Helical minibinder variants against a Bacteroidota RNA-binding S4 domain-containing protein

The binder covered a surface of short helices and neighboring loops on the target, an RNA-binding S4 domain-containing protein from Bacteroidota. This surface was rich in lysine and arginine, with a tryptophan, a methionine and small polar side chains among them. All structures and outcomes here came from computational prediction and scoring of the interface, and none was checked by experiment.

Target sequence: MGAGVRIDKYLWAVRLFKTRSIAAEACKKGRVTIGGMSVKSSRIIKEGEEIDIRIAPITRRFKVLDVAEKRMGAKLTPDFVKDITPPDQLEMLELARLASNANRDRGMGRPTKKDRRDLERLQDGDWDI

Starting binder, 71 residues: SEDLRDALEMLKDAKEELRFFGKLGDRREVRYAIEDFELTLRKYPGVLGDRDVQRAIREFERALREYRRNQ

Predicted starting complex, target first:
């Protein structure tokens, strides 16, 4: 059967979250939406659906190319999910990162290589993207 | 009952990932599986008394001991 998969399993299987528990919690907190509506972690998703995931300060968007229920290696994920985040969202994220670094380093100039690594570590804490 | 079902499935998934990636030597994925186990227990404290949940916990702990022994 071309059965769907629970969205929390899918998001974890395609490596958008580090663990299934984190994916389920994101659904519970309303960070995962389809068609503008929050979804329960048990929502069944199918091929062709578009999933929005709030990763402050932007929302990422992903298209389901095929369903999966087992966590796969990163090399395989492009066969199952496509990042279709609008470019203006990605630009907004970059501007927000630059603004945050400027505020932190007030009077000191450009952020250092170390500051950038620390910021990236904090922003990637729960995400496997 | 939905919480019980979810907890049992998540504990089983964590154990399967631990064993699969443990055999591959993938320490990062093993750490994620251990984290998932711990998060699941904290998320569903009300089901911890269930007999099947306790069995799943013991099975995960056995898998973890086997992994650590083979390190």
């Amino acid at each position: 059967m071309g059965a769907g998969v629970r969205i929390d399993k899918y998001l974890w299987a395609v490596r958008l979250f580090k663990t299934r528990s984190i994916a389920a919690e994101a659904c519970k907190k309303g960070r995962v939406t389809i068609g503008g509506m929050s979804v329960k972690s048990s929502r069944i998703i199918k091929e062709g659906e578009e999933i929005d995931i709030r990763i402050a300060p932007i929302t990422r968007r992903f298209k389901v190319l095929d369903v999966a229920e087992k966590r796969m290696g990163a090399k395989l994920t492009p066969d199952f999910v496509k990042d279709i985040t609008p470019p203006d969202q990605l630009e907004m994220l970059e501007l927000a990162r630059l603004a945050s670094n400027a505020n932190r380093d007030r009077g000191m100039g450009r952020p250092t290589k170390k500051d950038r690594r620390d910021l990236e570590r904090l922003q990637d804490g729960d995400w496997d993207i | 009952s939905e919480d019980l079902r979810d907890a049992l499935e998540m504990l089983k998934d964590a154990k399967e990932e631990l064993r699969f990636f443990g055999k591959l030597g993938d320490r990062r994925e093993v750490r994620y599986a251990i984290e998932d186990f711990e998060l699941t227990l904290r998320k569903y404290p009300g089901v911890l008394g269930d007999r099947d949940v306790q069995r799943a916990i013991r099975e995960f702990e056995r898998a973890l001991r086997e992994y650590r022994r083979n390190q």

Each candidate carried one edit and was compared with the parent, meaning the best design up to that point.

Candidate 1, E29R, was inferior to the starting design by the score. The edit reversed a charge on the binder's second helix. Neither design could be placed reliably on the target, so no contact explained the result, although extra positive charge may have suited this basic surface poorly.

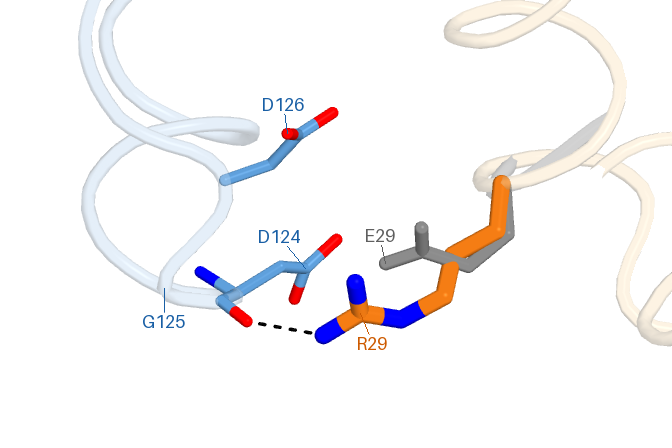
E29R near target Asp124, Gly125 and Asp126, with the old binder laid onto the new pose, the old side chain gray, the new one orange and target residues blue. These views use one predicted model apiece and draw its polar contacts as dashes; the description keeps to bonds found in a majority of the models.

Candidate 2 carried E35D and scored about level with the parent. This second-helix side chain kept its charge and lost one methylene group. The binder's placement was uncertain with either acid, and the edit was not kept.

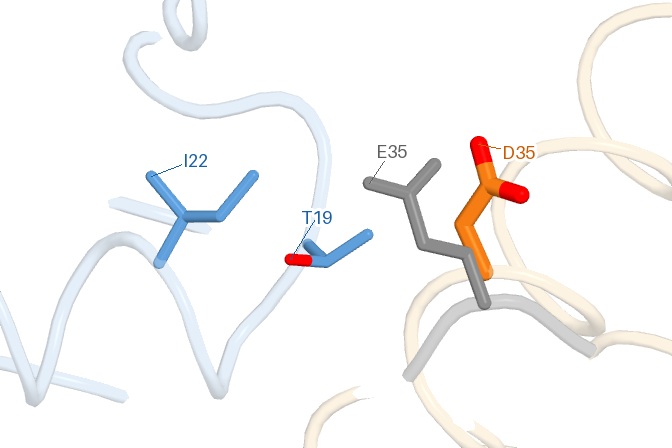
E35D with target Thr19 and Ile22.

In candidate 3, Y32E was computed to be unfavorable. A flexible acid replaced an aromatic ring on the second helix. Losing the ring's broad surface may have mattered, but neither complex was predicted well enough to show how.

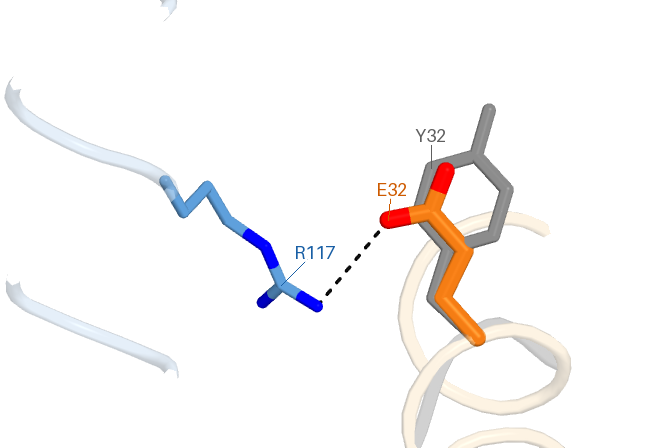
Y32E near target Arg117, with the old binder laid onto the new pose.

Candidate 4, D6W, was inferior by the score. It put a bulky indole in place of a small acid near the start of the binder's first helix. Either the size or the lost charge could have been responsible, and there were no dependable contacts to tell them apart.

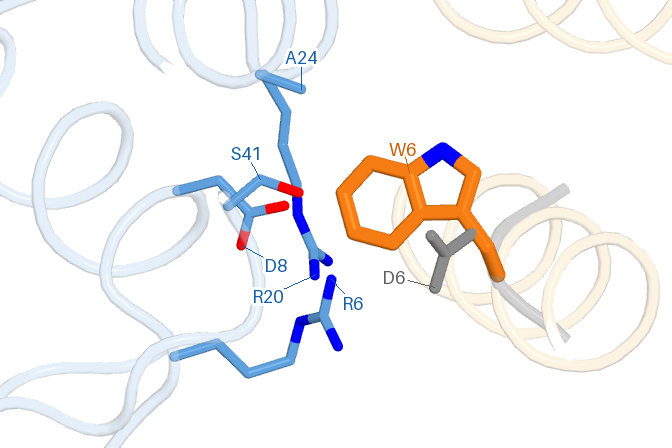
D6W among target Arg6, Asp8, Arg20, Ala24 and Ser41.

The computed effect of D36H, in candidate 5, was unfavorable. A larger, mostly neutral imidazole replaced a carboxylate in the middle of the second helix. The binding arrangement was unresolved before and after, which left the cause open.

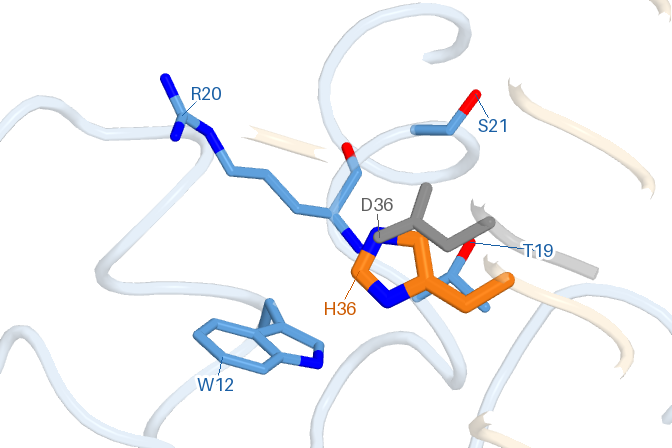
D36H with target Trp12, Thr19, Arg20 and Ser21.

With E9Q, candidate 6 was inferior by the score. Glutamine preserved the shape of this first-helix side chain while removing its charge. That suggested a use for an acid here, though neither design had a trustworthy placement. The starting design remained the parent.

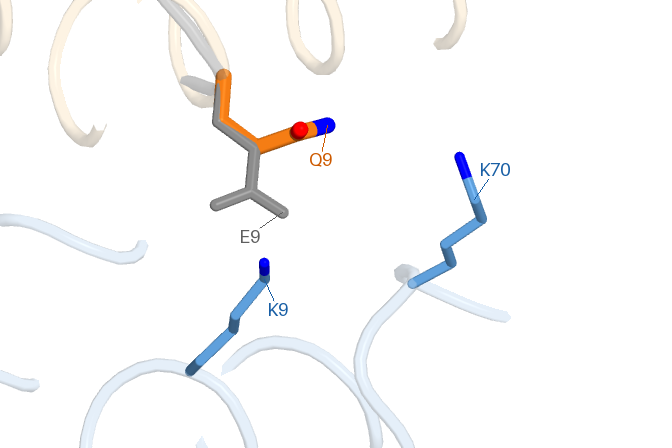
E9Q near target Lys9 and Lys70, with the old binder laid onto the new pose.

Candidate 7, T40I, was far superior by the score. With isoleucine in place of threonine on the second helix, the binder took up a well-defined position on the target. Binder Ile40 itself only grazed target Ser21, too little contact to explain so large a gain. Isoleucine is more hydrophobic than threonine and better suited to a helix, so it may have steadied the binder's own fold and the face it presented. T40I was carried forward.

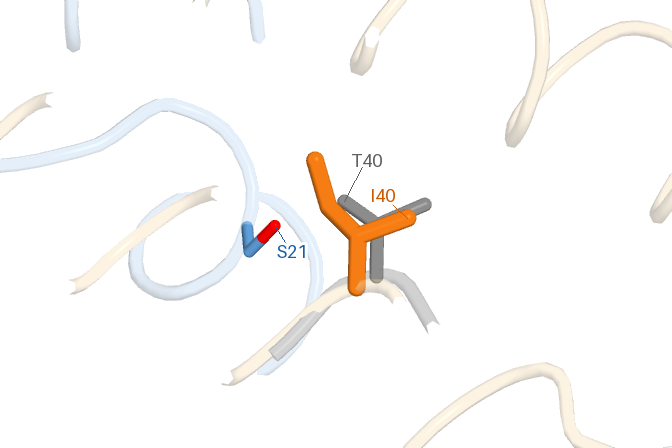
T40I beside target Ser21.

In candidate 8, Y32D was computed to be strongly unfavorable. In the parent, binder Tyr32 lay against target Lys18, a loop residue, and with aspartate the complex was no longer predicted with confidence. An acid might seem a natural partner for lysine, but lysine also has a long hydrocarbon stem on which a ring can rest. Together with Y32E, this suggested that the position needed packing surface more than negative charge.

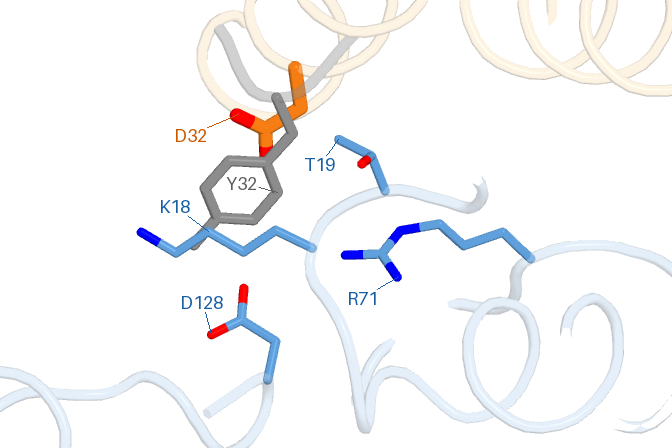
Y32D with target Lys18, Thr19, Arg71 and Asp128.

Candidate 9 carried E9D and was superior to the parent by the score. Binder Glu9 had formed a salt bridge with target Arg20. Asp9 kept that pairing and also engaged target Lys9, linking basic residues on separate target helices. Elsewhere, binder Lys43 gained a hydrogen bond to the backbone of target Ser21. The shorter side chain probably held its charge in a better spot between the lysine and arginine, a reading consistent with the loss seen for neutral glutamine. E9D joined T40I in the parent.

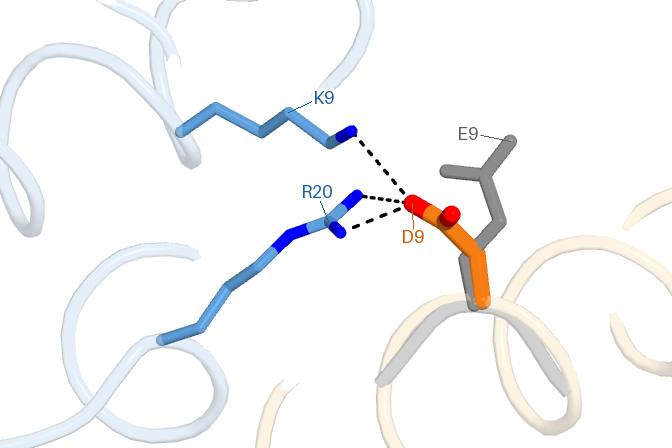
E9D with target Lys9 and Arg20.

For candidate 10, E17A was computed to be strongly favorable. Binder Glu17, on the first helix, had rested against target Trp12, and alanine kept that contact. Around it, binder Asp13 gained a salt bridge with target Lys9, and binder Phe21 settled against target loop residues Arg71 and Met72, while the hydrogen bond from binder Lys43 to target Ser21 was lost. A small nonpolar group likely suited the tryptophan better than a long charged one and let the neighboring helix turns fit more closely. Even on a basic surface, then, an acid could be a liability. E17A was kept alongside T40I and E9D.

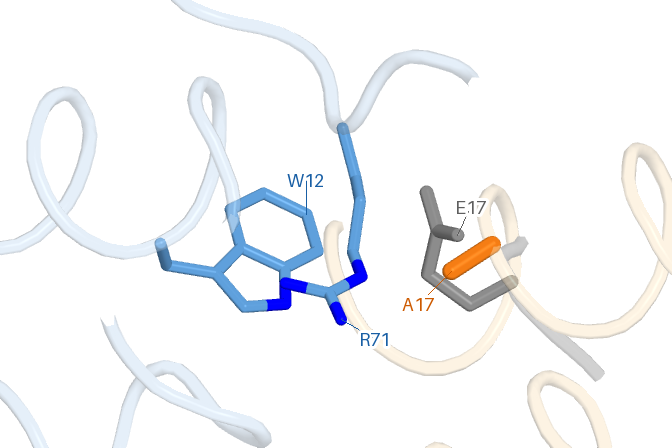
E17A with target Trp12 and Arg71.

Candidate 11, F20Y, left the score essentially unchanged. Binder Phe20, on the first helix, made only glancing contact with target Arg71, and tyrosine did the same. The added hydroxyl apparently found nothing useful to do at this margin of the interface, and the parent kept phenylalanine.

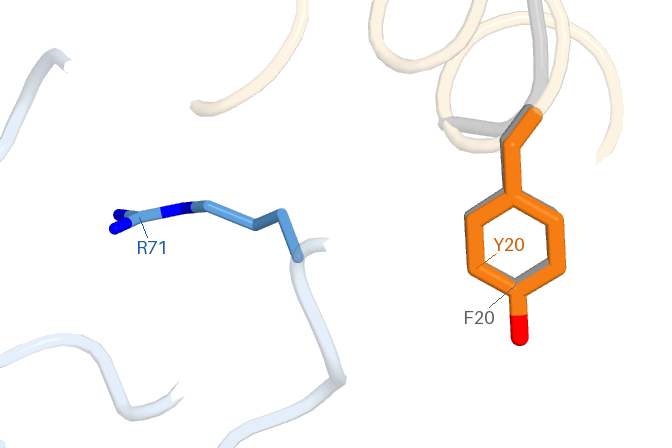
F20Y beside target Arg71.

By the score, D13A made candidate 12 far inferior. Binder Asp13, in the middle of the first helix, had formed salt bridges with target Lys9 and Arg20 while lying against target Trp12. Alanine could not supply those charge pairs, and the binder's placement became uncertain. The same move from acid to alanine had helped one turn away, where the acid had no salt bridge to lose.

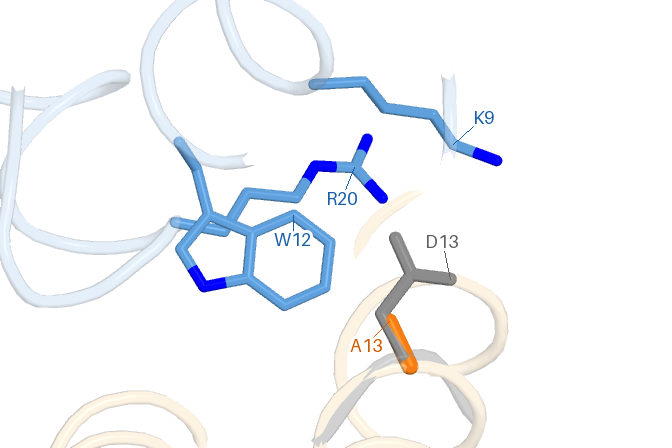
D13A with target Lys9, Trp12 and Arg20, the variant laid onto the parent's pose.

Candidate 13, E16I, was computed to be highly unfavorable. Binder Glu16 had reached from the first helix to form a salt bridge with target Lys70, in a loop. With the branched, uncharged isoleucine, no reliable complex emerged. The charge pair probably helped to tie the helix to that loop.

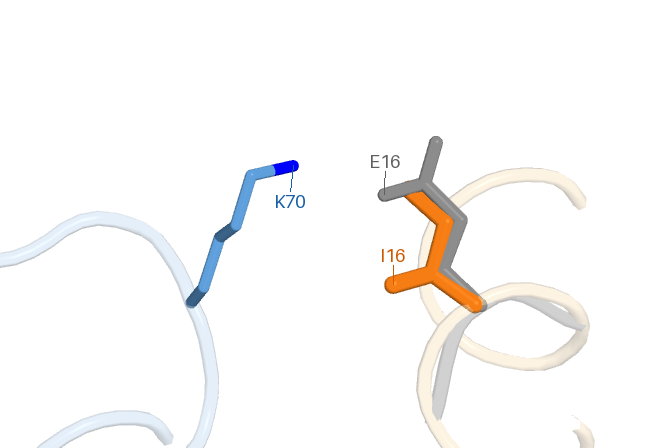
E16I near target Lys70, the variant laid onto the parent's pose.

With D13W, candidate 14 was far inferior by the score. Tryptophan removed the carboxylate that had paired with target Lys9 and Arg20 next to target Trp12, and the prediction no longer settled on a binding arrangement. Crowding may have contributed, but since both a small and a large replacement fared badly, the lost charge was the simpler explanation.

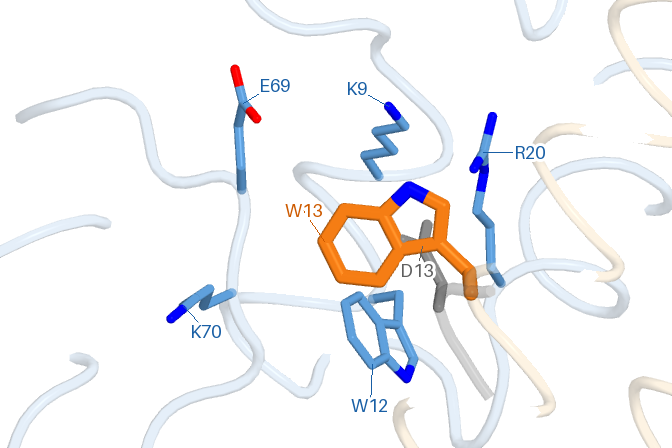
D13W among target Lys9, Trp12, Arg20, Glu69 and Lys70.

In candidate 15, Y32F was computed to be roughly neutral. Binder Phe32 leaned on target Lys18 just as tyrosine had. Set beside the losses with glutamate and aspartate, this implied that the ring did the work and the hydroxyl was dispensable. The parent retained Tyr32.

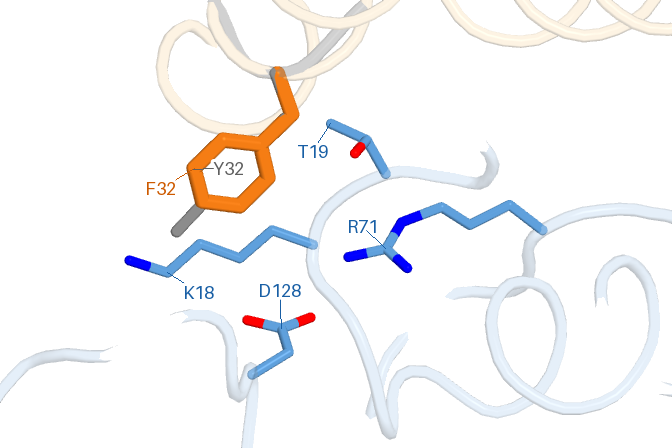
Y32F with target Lys18, Thr19, Arg71 and Asp128.

Candidate 16 carried D36Y and was inferior by a wide margin in the score. Binder Asp36 had sat against target Thr19 and hydrogen bonded to both the backbone and the side chain of target Ser21, near the start of a target helix. A short carboxylate suits such a site, where backbone amide groups are exposed. Tyrosine presumably could not reproduce that fit, and the binder lost its defined position.

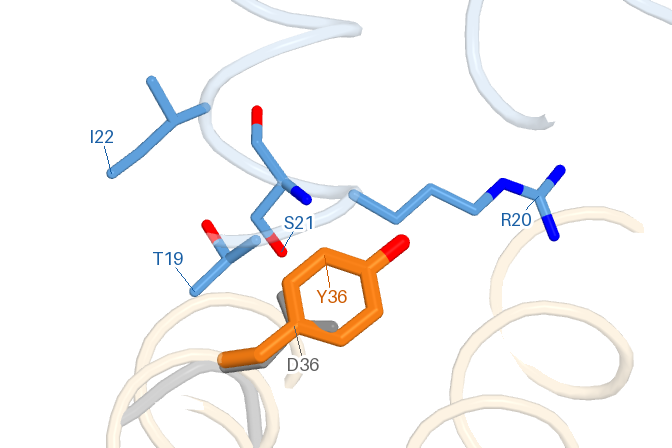
D36Y with target Thr19, Arg20, Ser21 and Ile22, the variant laid onto the parent's pose.

The computed effect of D36T, in candidate 17, was strongly unfavorable. Binder Thr36 only brushed target Thr19 and lacked aspartate's hydrogen bonds to target Ser21. Binder Met10 and Leu39 also lost their contacts with that serine. Being small and polar was evidently not enough, and the aspartate's bonds seemed to support the packing around them.

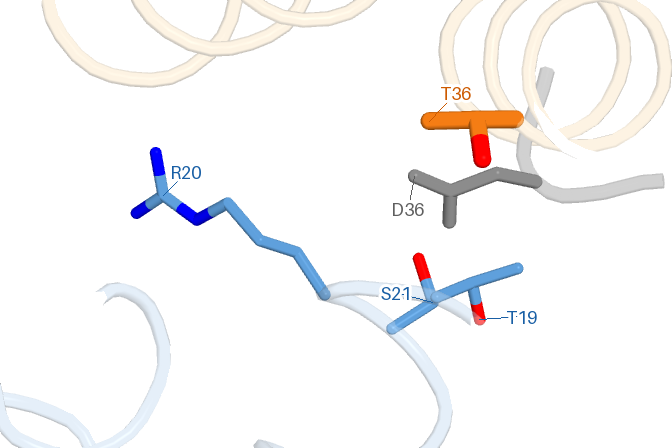
D36T with target Thr19, Arg20 and Ser21.

Candidate 18, D36Q, was far inferior by the score. Binder Gln36 stayed against target Thr19, but hydrogen bonded to the backbone of target Arg20 in place of the bonds to Ser21. A close approach of like charges between binder Glu29 and target Asp128 also disappeared, without making up the loss. With histidine, tyrosine, threonine and glutamine all scoring below aspartate, the site appeared to need its charge, its short reach, or both.

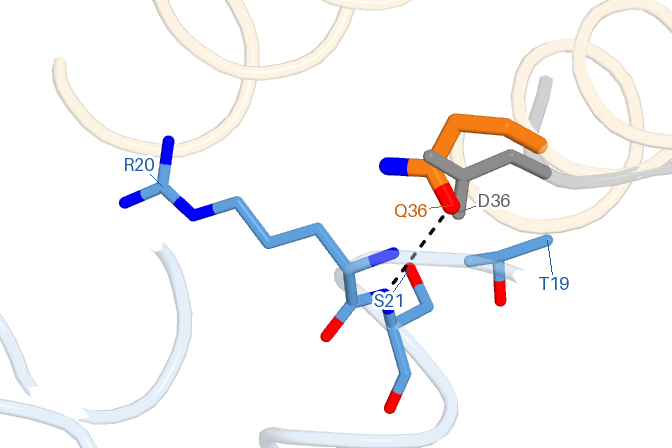
D36Q with target Thr19, Arg20 and Ser21.

The best design overall was candidate 10, which combined E9D, E17A and T40I. It was far superior to the starting design by the score, and its interface was predicted with confidence.

Final binder: SEDLRDALDMLKDAKEALRFFGKLGDRREVRYAIEDFELILRKYPGVLGDRDVQRAIREFERALREYRRNQ

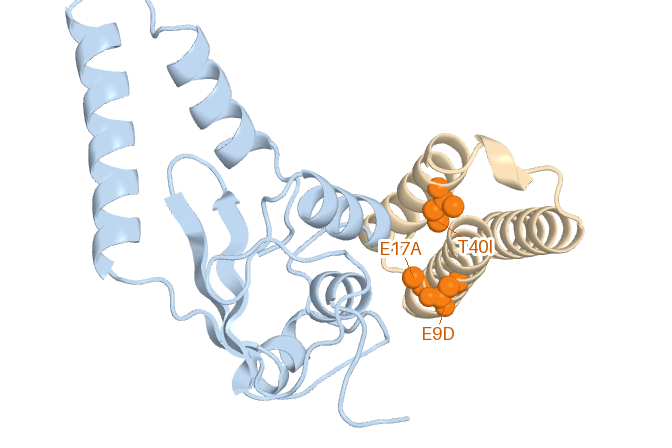
The whole final complex, with the target pale blue, the binder pale orange and the side chains changed by E9D, E17A and T40I as orange spheres.

For this target, the predictions favored a first helix with acids placed directly opposite the basic side chains. Binder Asp9 and Asp13 shared target Lys9 and Arg20, with aspartate preferred over glutamate at position 9, and binder Glu16 paired with target Lys70. Binder Asp6 extended this row to target Arg6, while Glu29 on the binder's second helix paired with target Arg15 and Arg71. Against target Trp12, the preference at binder position 17 was for small, nonpolar alanine, which came with packing of binder Phe21 against target Arg71 and Met72.

On the binder's second helix, the predictions favored an aromatic ring at position 32 against target Lys18, aspartate at position 36 to hydrogen bond with target Ser21, and isoleucine over threonine at position 40, possibly for the sake of the binder's own fold. Ring hydroxyls at binder positions 20 and 32 made little difference. The changes to avoid, for predicted binding, were removing or reversing the charge of a salt-bridging acid, replacing binder Asp36, and putting an acid at binder position 17 or 32, where the target appeared to reward nonpolar contact despite its positive charge.